The target is an Ig-like SoxY domain-containing protein from a Gammaproteobacteria bacterium. Its binding site spans several beta strands, the loops beside them and a short helical turn, a surface that mixes charged side chains, small nonpolar patches and exposed backbone.

Target sequence: MANRRSLLATLAAAPVALGARAGVPSPVSVELPPIAETGNSVPIRVSVDSPMTADDHVRRIEIRVPGNPEPVAATYFFTPEAGVATIRTNVRLARTQRVTAIAEFSDGRQATGFADIVVTLGACVDEIYP

The binder is a 121-residue nanobody with this starting sequence: QVQLVESGGGLVQAGGSLRLSCAASGFTEDIYMSHWYRQAPGKEREWVAAINSRTGRTHYADSVKGRFTISRDNAKNTVYLQMNSLKPEDTAVYYCNVVVPLWGPNADRYWGQGTQVTVSS

In silico complex, binder last:
């Protein structure tokens, strides 16, 4: 009886926000080499275009590696005091895949970026033992 | 060895213009993001504008949109703030702030000493 507003809010938030942004270029940049001979330690840079102010900043970036047994490689949290929303690190890649970064902004909006990378067959064998 | 030197502040009548400069030297890594902040007497420091050195994209506080323009000269490693249609409420010490990304999600932030802007009515 009492929770009709929560149902309406759930329906309104998800589909309208995503559909309205389908044609907008992503503020999220993912940089990877196009090919790696081994996936053991692949350099990655993720950058999100944001002024990083109290009113307009990135709260969180999640790096996803869906071709790995553990598909979330890392999650990073930001505050405006950081001054930028950038990540320079290495990731382990079990196979050829699309690496995705998802940014959540201070207003709750999300944006994604990606890069494709080929991991050769020899590197996949070497990565069986972490 | 790292230095940020602001210049171009001064006294100007309302409606006038000033151009601030922030010259960066001694940095061994690329500056990724540059900001201008300001602090009026008795107030908290507030953000004014930002420029991304790699993409050239700019961002402005609502209070200065349409009046102020941030720009960058990569060859001189200098950031500018062109301030037009100045108002008495723009009176503040203006600070340059630059951000250099480090390993992981970390970054270093550097601040200049500030330059005074005074707008008289």
């Amino acid at each position: 009886m009492a929770n009709r507003r929560s149902l309406l809010a759930t329906l309104a938030a998800a589909p309208v926000a995503l559909g309205a942004r389908a044609g907008v270029p992503s503020p999220v940049s993912v940089e990877l080499p196009p090919i790696a001979e081994t996936g053991n330690s692949v350099p990655i840079r993720v950058s999100v275009d944001s002024p990083m102010t109290a009113d307009d900043h990135v709260r969180r970036i999640e790096i996803r590696v869906p071709g790995n047994p553990e598909p979330v490689a890392a999650t990073y949290f930001f505050t405006p005091e950081a001054g930028v929303a950038t990540i320079r690190t290495n990731v382990r890649l079990a196979r050829t895949q699309r690496v995705t970064a998802i940014a959540e902004f201070s207003d709750g909006r999300q944006a994604t970026g990606f890069a494709d990378i080929v991991v050769t067959l020899g590197a996949c064998v070497d990565e069986i033992y972490p | 060895q790292v230095q940020l030197v602001e210049s171009g502040g001064g006294l100007v009548q309302a409606g006038g213009s000033l151009r601030l400069s922030c010259a960066a030297s001694g940095f061994t890594e690329d500056i990724y993001m540059s900001h201008w902040y300001r602090q009026a007497p008795g107030k908290e420091r507030e953000w004014v504008a930002a420029i991304n050195s790699r993409t050239g994209r700019t961002h402005y506080a609502d209070s200065v949109k349409g009046r102020f323009t941030i720009s960058r000269d990569n060859a001189k490693n200098t950031v500018y703030l062109q301030m037009n249609s100045l108002k008495p409420e723009d009176t503040a010490v203006y600070y340059c702030n630059v951000v250099v990304p480090l390993w992981g999600p970390n970054a270093d932030r550097y601040w200049g000493q500030g330059t005074q802007v005074t707008v008289s009515s």

All structures here are generated by a model, and the effects on binding are computed from them rather than measured. Numbering is sequential along each chain, not by an antibody scheme.

At the start, the binder's CDR1 lies against target Gly83, Val84 and Thr86. CDR2 forms salt bridges with target Glu31 and Asp49, while framework Trp47 rests on target Pro51 and Thr53. CDR3 follows the target strand from Thr86 to Asn90 and also reaches Tyr76, Phe78 and Glu81. Each round mutates the incumbent, the best binder design so far.

Round 1 changes methionine 33 to leucine, histidine 35 to leucine and valine 99 to glutamine. Predicted binding is much weaker. The original residues converge on target Gly83 and Val84, with binder His35 hydrogen bonding to the Gly83 backbone. Leucine cannot make that bond, and glutamine brings a polar group into a nonpolar contact. Either could matter, but the variant has no reliable pose to inspect.

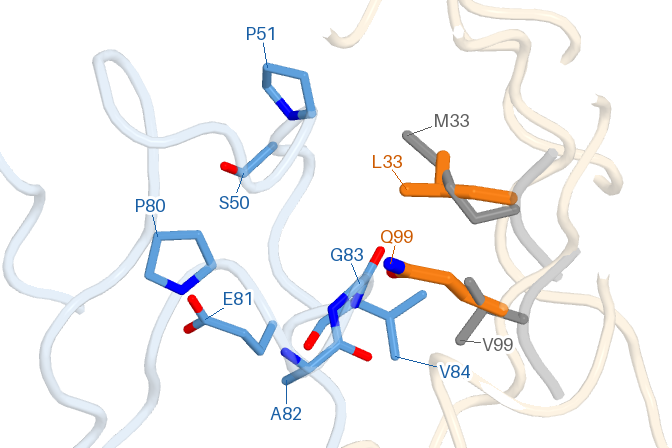
Valine 99 to glutamine and methionine 33 to leucine are overlaid on the incumbent's pose near target Gly83 and Val84, with old side chains gray, new ones orange and target residues blue. These views use one predicted model apiece and draw its polar contacts as dashes; some don't hold up in repeat predictions, and the text doesn't count them.

Round 2 mutates proline 101 to histidine, and predicted affinity decreases sharply. Binder Pro101 sits against target Thr86, whereas the histidine variant cannot be placed with confidence. The larger ring may fit poorly there, or CDR3 may lose proline's rigidity without gaining a contact in return.

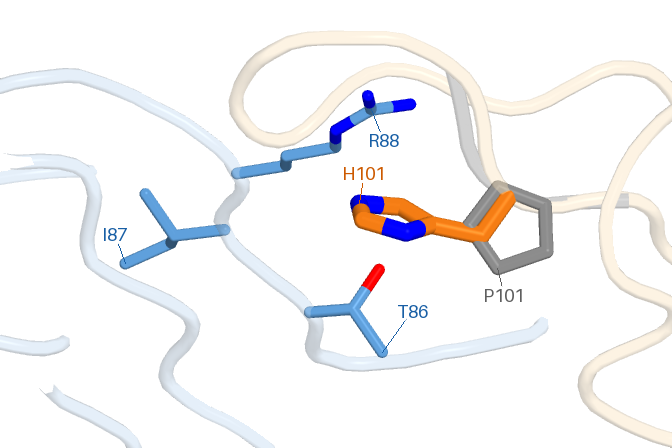
Proline 101 to histidine is overlaid on the incumbent's pose beside target Thr86, Ile87 and Arg88.

Round 3 combines histidine 35 to phenylalanine, tryptophan 103 to tyrosine and glycine 104 to valine. The set is computed to be highly unfavorable. In the incumbent, Trp103 covers target Arg88, Thr89 and Asn90, and Gly104 makes a backbone-to-backbone hydrogen bond with that arginine. With both altered and binder His35 also gone, no dependable pose emerges, and the three effects cannot be separated.

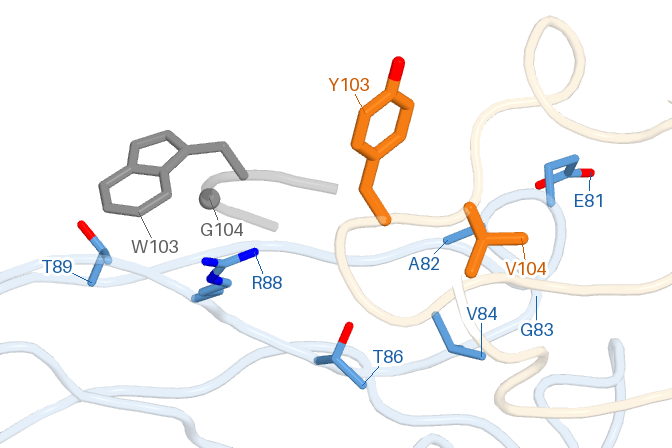
Glycine 104 to valine and tryptophan 103 to tyrosine are laid onto the incumbent's pose near target Thr86, Arg88 and Thr89.

In round 4, arginine 109 to glutamine gives weaker predicted binding. Glutamine keeps the hydrogen bond to the backbone of target Glu81 but loses the packing against Gly83. A new contact between binder Ala50 and target Pro51 does not make up the difference. Arginine's length or charge seems to add something beyond the hydrogen bond.

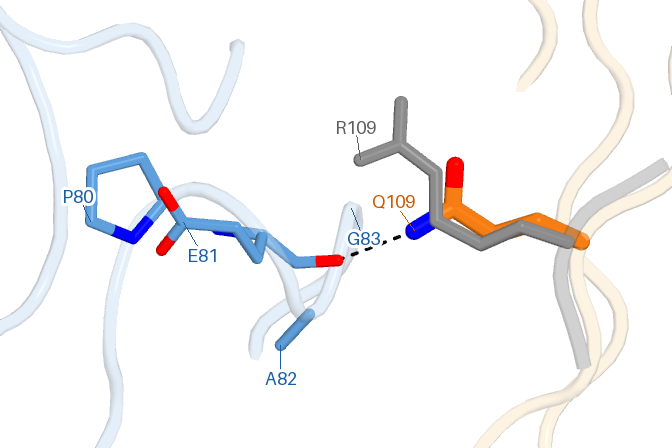
Arginine 109 to glutamine is shown with target Pro80 through Gly83.

Round 5 changes histidine 35 to valine, proline 101 to histidine and glycine 104 to glutamate. Predicted affinity decreases. The binder adopts a different pose, in which its Val35 only grazes target Ile35, its His101 has no consistent partner and its Glu104 just brushes target Arg88. The hydrogen bonds from binder positions 35 and 104 to the target backbone are gone, though the shift makes it hard to blame any one mutation.

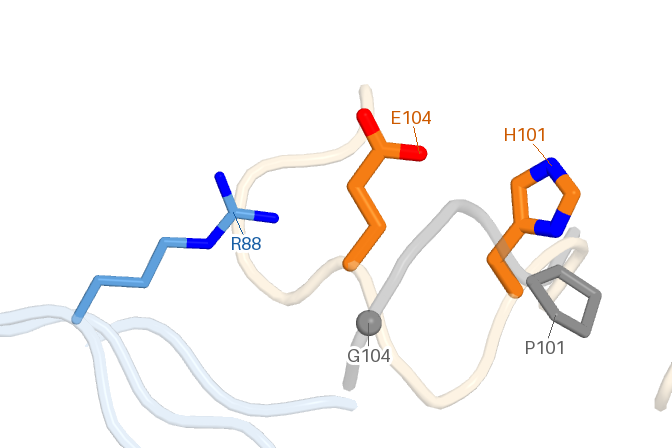
Glycine 104 to glutamate and proline 101 to histidine appear near target Arg88, with the incumbent laid onto the variant's pose.

Round 6, histidine 59 to tyrosine, leaves predicted binding about the same. Histidine hydrogen bonds to target Asp49 and touches Pro51, while tyrosine gives up the bond and lies against Ser50 and Pro51. Added packing may offset the lost polar contact. The incumbent keeps His59.

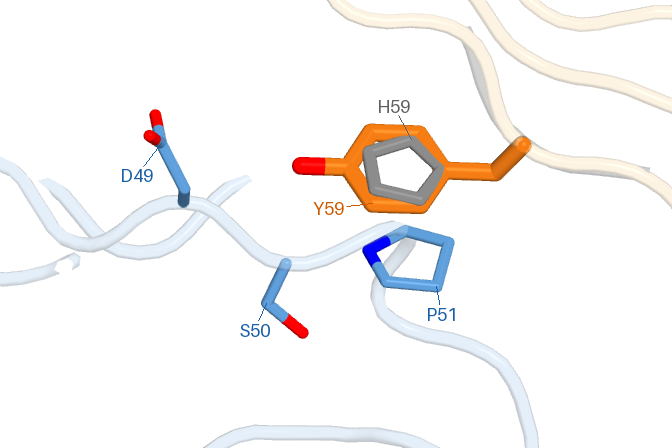
Histidine 59 to tyrosine is shown beside target Asp49, Ser50 and Pro51.

Round 7 brings together tyrosine 32 to asparagine, methionine 33 to arginine and leucine 102 to arginine. Predicted affinity is essentially unchanged. Binder Asn32 retains contact with target Val84 but not Ser47 or Thr86. Binder Arg33 trades packing against target Val84 for a salt bridge with Asp49 and a hydrogen bond to the Ser50 backbone. Position 102 skims target Arg88 with either side chain. Gains and losses may cancel, and none of these mutations is kept.

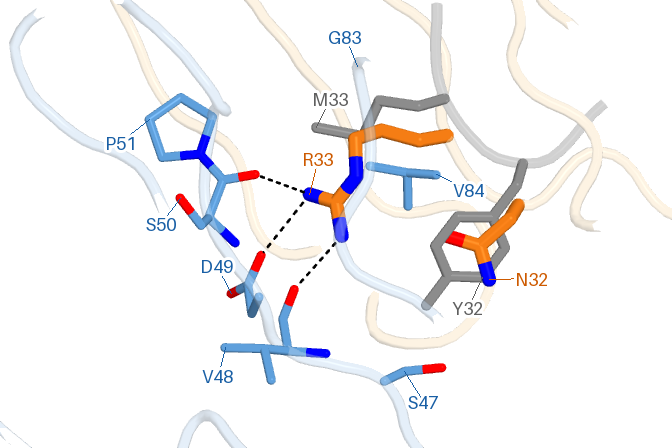
Methionine 33 to arginine and tyrosine 32 to asparagine are shown with target Ser47, Asp49, Ser50 and Val84.

Round 8 makes histidine 35 to phenylalanine on its own, and predicted binding is far weaker. No trustworthy pose is found. Phenylalanine is somewhat larger and has no ring nitrogen to donate a hydrogen bond to the backbone of target Gly83, which suggests that the position needs histidine's polarity. This mutation alone could account for the loss in round 3.

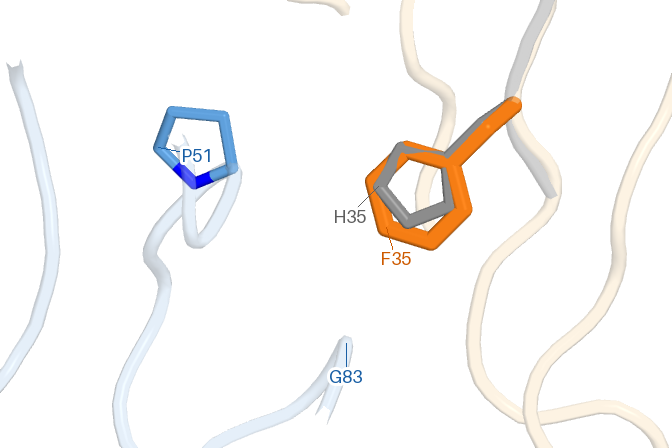
Histidine 35 to phenylalanine is overlaid on the incumbent's pose near target Pro51 and Gly83.

Round 9 mutates valine 100 to isoleucine, leucine 102 to glycine and arginine 109 to histidine. Predicted affinity decreases greatly, and the binder's placement becomes uncertain. Binder Val100 and Leu102 have little direct contact to lose, though glycine could loosen the loop. Histidine may also be too short to reach the backbone of target Glu81 as arginine does.

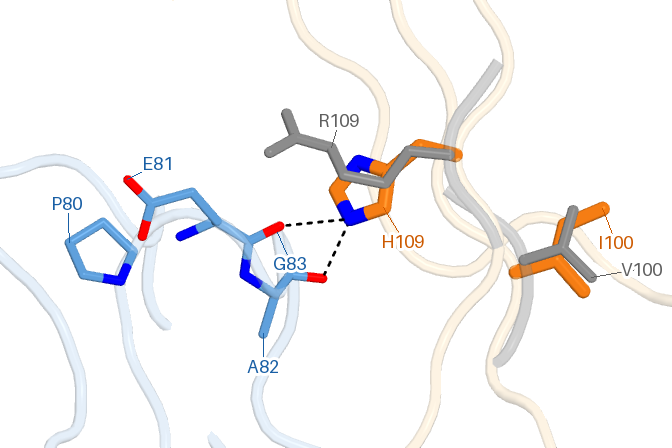
Arginine 109 to histidine and valine 100 to isoleucine are shown with target Pro80 through Gly83.

In round 10, tryptophan 103 to serine is computed to be unfavorable. The broad indole ring spans target Arg88, Thr89 and Asn90, whereas serine scarcely reaches Arg88. The loss of buried surface along this strand is the likely cost.

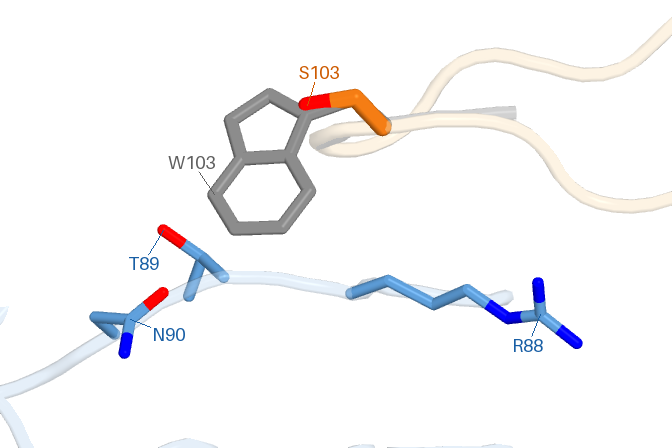
Tryptophan 103 to serine is shown against target Arg88, Thr89 and Asn90.

Round 11 changes arginine 57 to leucine. Predicted binding is stronger, and this variant replaces the starting design as the incumbent. Leucine still rests against target Asp49 but cannot form arginine's salt bridge, so the contacts alone do not explain the gain. Possibly the bridge fails to repay the cost of desolvating two charges and ordering a long side chain.

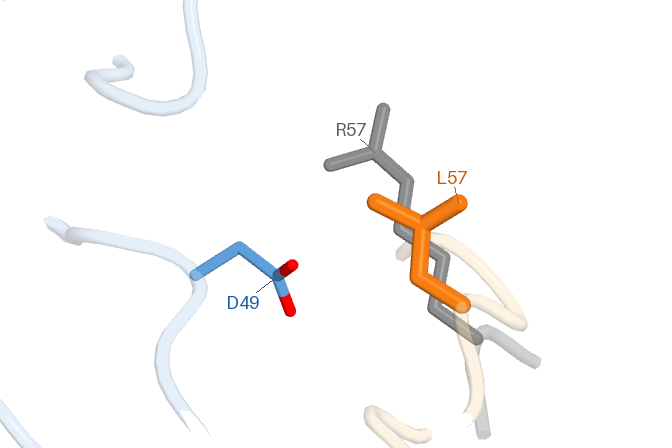
Arginine 57 to leucine is shown next to target Asp49.

With tyrosine 32 to threonine in round 12, predicted affinity increases, and Thr32 joins Leu57 in the incumbent. Just before this mutation, the tyrosine hydrogen bonds to target Ser47 and lies against Ser47, Val84 and Thr86. Threonine makes only glancing contact with target Arg45 and Val84. No new contact accounts for the result, although a smaller side chain might let neighboring residues settle more comfortably.

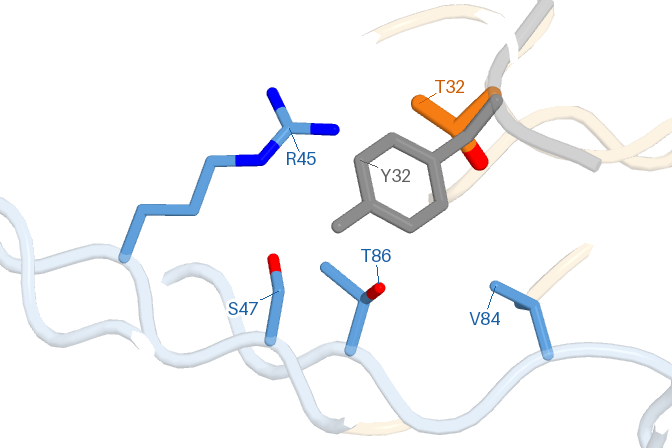
Tyrosine 32 to threonine is shown with target Arg45, Ser47, Val84 and Thr86.

Round 13 combines proline 101 to glutamate, proline 105 to threonine and alanine 107 to valine. The combination is computed to be favorable, and all three are carried forward. In the outgoing incumbent, Pro101 touches target Thr86 and hydrogen bonds through its backbone to Arg88. Glutamate instead forms salt bridges with target Arg45 and Arg88, hydrogen bonds to Thr86, and packs against Thr86 and Arg88.

Binder Thr105 preserves the contact with target Tyr76 and Phe78, and binder Val107 rests on target Ala82, which alanine hardly reaches. Elsewhere, binder His59 gains contact with target Ser50, binder Glu29 loses a salt bridge with target Arg88, and binder Arg109 stops touching target Gly83. A carboxylate between two arginines is a plausible source of the gain, but its share is not isolated.

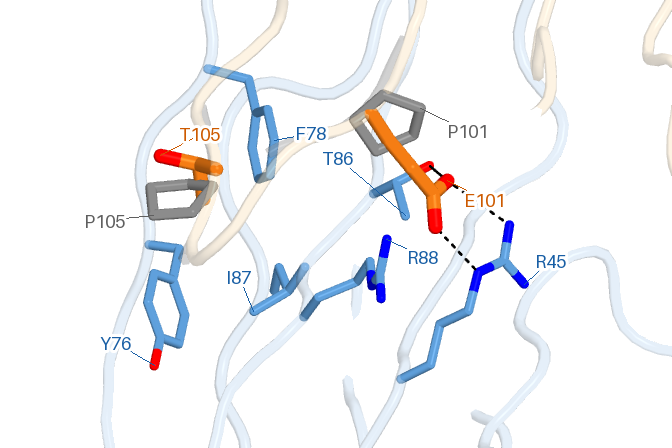
Proline 101 to glutamate and proline 105 to threonine are shown with target Arg45, Tyr76, Phe78, Thr86 and Arg88.

Round 14 changes methionine 33 to glutamine, glycine 104 to phenylalanine and arginine 109 to isoleucine. Predicted binding is much weaker, with no reliable pose. The original residues contact target Val84, the Arg88 backbone and the Glu81 backbone, respectively. Glutamine may suit the nonpolar contact less well, phenylalanine may crowd the strand, and isoleucine has no side-chain hydrogen bond donor.

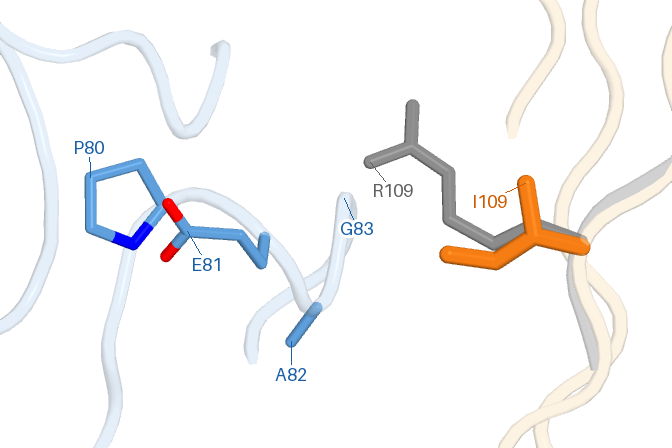
Arginine 109 to isoleucine is laid onto the incumbent's pose beside target Pro80 through Gly83.

In round 15, glutamate 29 to aspartate is computed to be roughly neutral. Neither side chain holds a lasting contact with the target in this background, so shortening it probably has little to disturb. Glu29 stays in the binder.

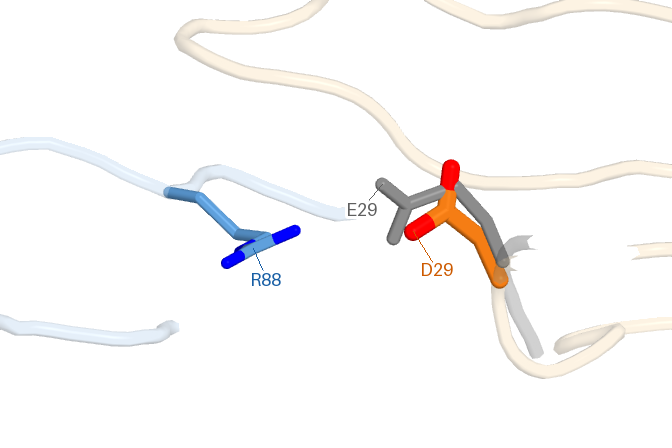
Glutamate 29 to aspartate is shown with target Arg88.

Round 16 mutates leucine 57 to isoleucine, and predicted affinity hardly moves. Both isomers lie against target Asp49, suggesting some tolerance of shape. The salt bridge from binder Glu101 to target Arg88 drops out at no evident cost, a reason not to lean too heavily on that one pair. The incumbent retains Leu57.

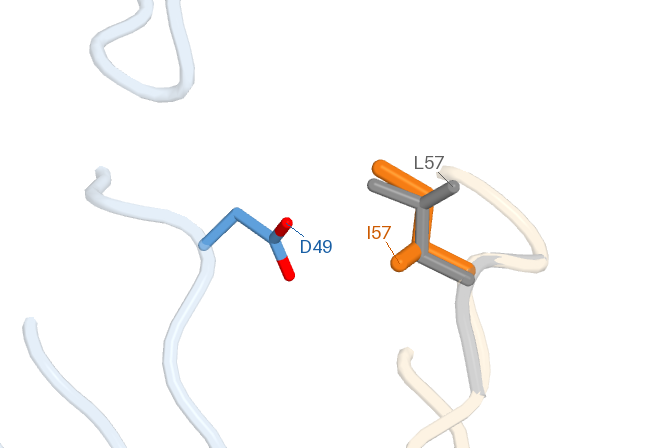
Leucine 57 to isoleucine is shown beside target Asp49.

Round 17 changes leucine 102 to isoleucine, tryptophan 103 to leucine and glycine 104 to aspartate. Predicted affinity decreases steeply. Binder Ile102 gains a backbone hydrogen bond to target Arg88, and binder Asp104 keeps the backbone pairing while adding a hydrogen bond to target Thr89. Binder Leu103, however, loses nearly all of tryptophan's coverage of the strand. As in round 10, lost packing is a likely contributor, and the cost of desolvating aspartate may add to it.

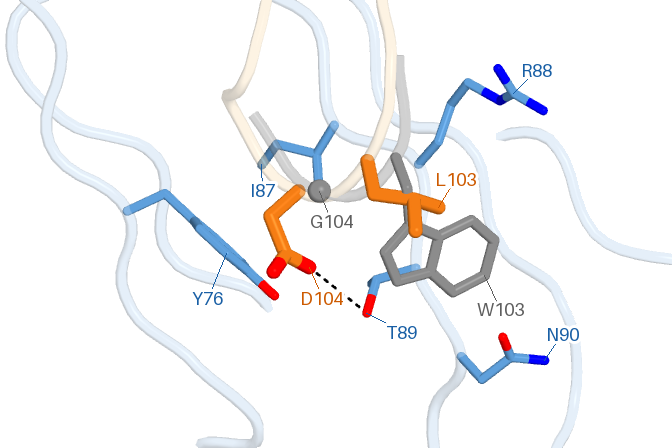
Glycine 104 to aspartate and tryptophan 103 to leucine are shown with target Arg88, Thr89 and Asn90.

Round 18 combines histidine 59 to glutamine, glutamate 101 to isoleucine and arginine 109 to isoleucine. Together they are computed to be very unfavorable, and the variant cannot be positioned reliably. The isoleucines cannot reproduce the salt bridges to target Arg45 and Arg88 or the hydrogen bond to Glu81. Whether glutamine could keep histidine's bond to target Asp49 remains unresolved.

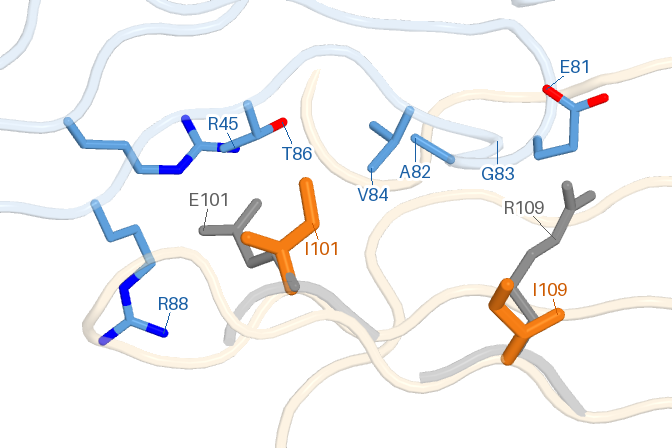
Glutamate 101 to isoleucine and arginine 109 to isoleucine are overlaid on the incumbent's pose near target Arg45, Glu81, Thr86 and Arg88.

The best design is the incumbent from round 13. It carries tyrosine 32 to threonine, arginine 57 to leucine, proline 101 to glutamate, proline 105 to threonine and alanine 107 to valine. Its predicted binding is much stronger than that of the starting design, and its interface is modelled with confidence.

Final sequence: QVQLVESGGGLVQAGGSLRLSCAASGFTEDITMSHWYRQAPGKEREWVAAINSRTGLTHYADSVKGRFTISRDNAKNTVYLQMNSLKPEDTAVYYCNVVVELWGTNVDRYWGQGTQVTVSS

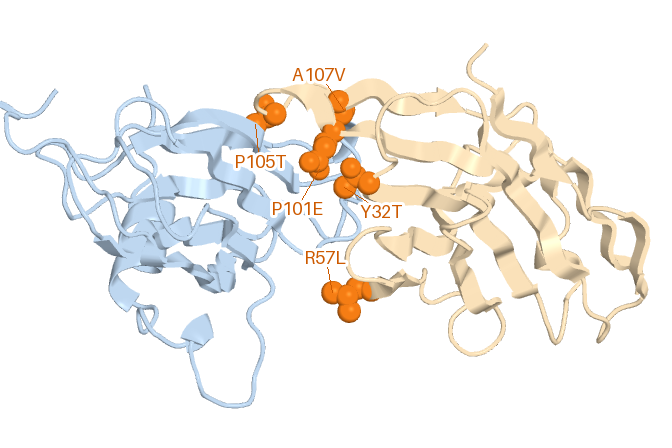
The final complex is shown with the target pale blue, the binder pale orange and the side chains that differ from the start as orange spheres.

The predictions favor a binder that hydrogen bonds to this target's exposed backbone and covers its strand from Thr86 to Asn90. Single mutations support keeping binder His35 as a donor to target Gly83, binder Arg109 as a long donor to target Glu81, and binder Trp103 as a large aromatic over the strand. Binder Gly104 also looks worth keeping, although it is only ever replaced alongside other residues. Glutamate at binder position 101, facing target Arg45 and Arg88, is favored as part of a set with the compact Thr105 and Val107.

Elsewhere on the binder, the predictions prefer leucine or isoleucine to arginine at 57 and the smaller threonine to tyrosine at 32, and they accept histidine or tyrosine at 59. Binder Met33 and Val99 supply nonpolar contact with target Val84, and binder Trp47 with target Pro51, but none is tested alone. The changes to avoid are a nonpolar residue at 35, histidine at 101, a smaller side chain at 103 and a shorter one at 109. Extra salt bridges and hydrogen bonds do not by themselves ensure stronger predicted binding here, particularly when packing is lost along the way.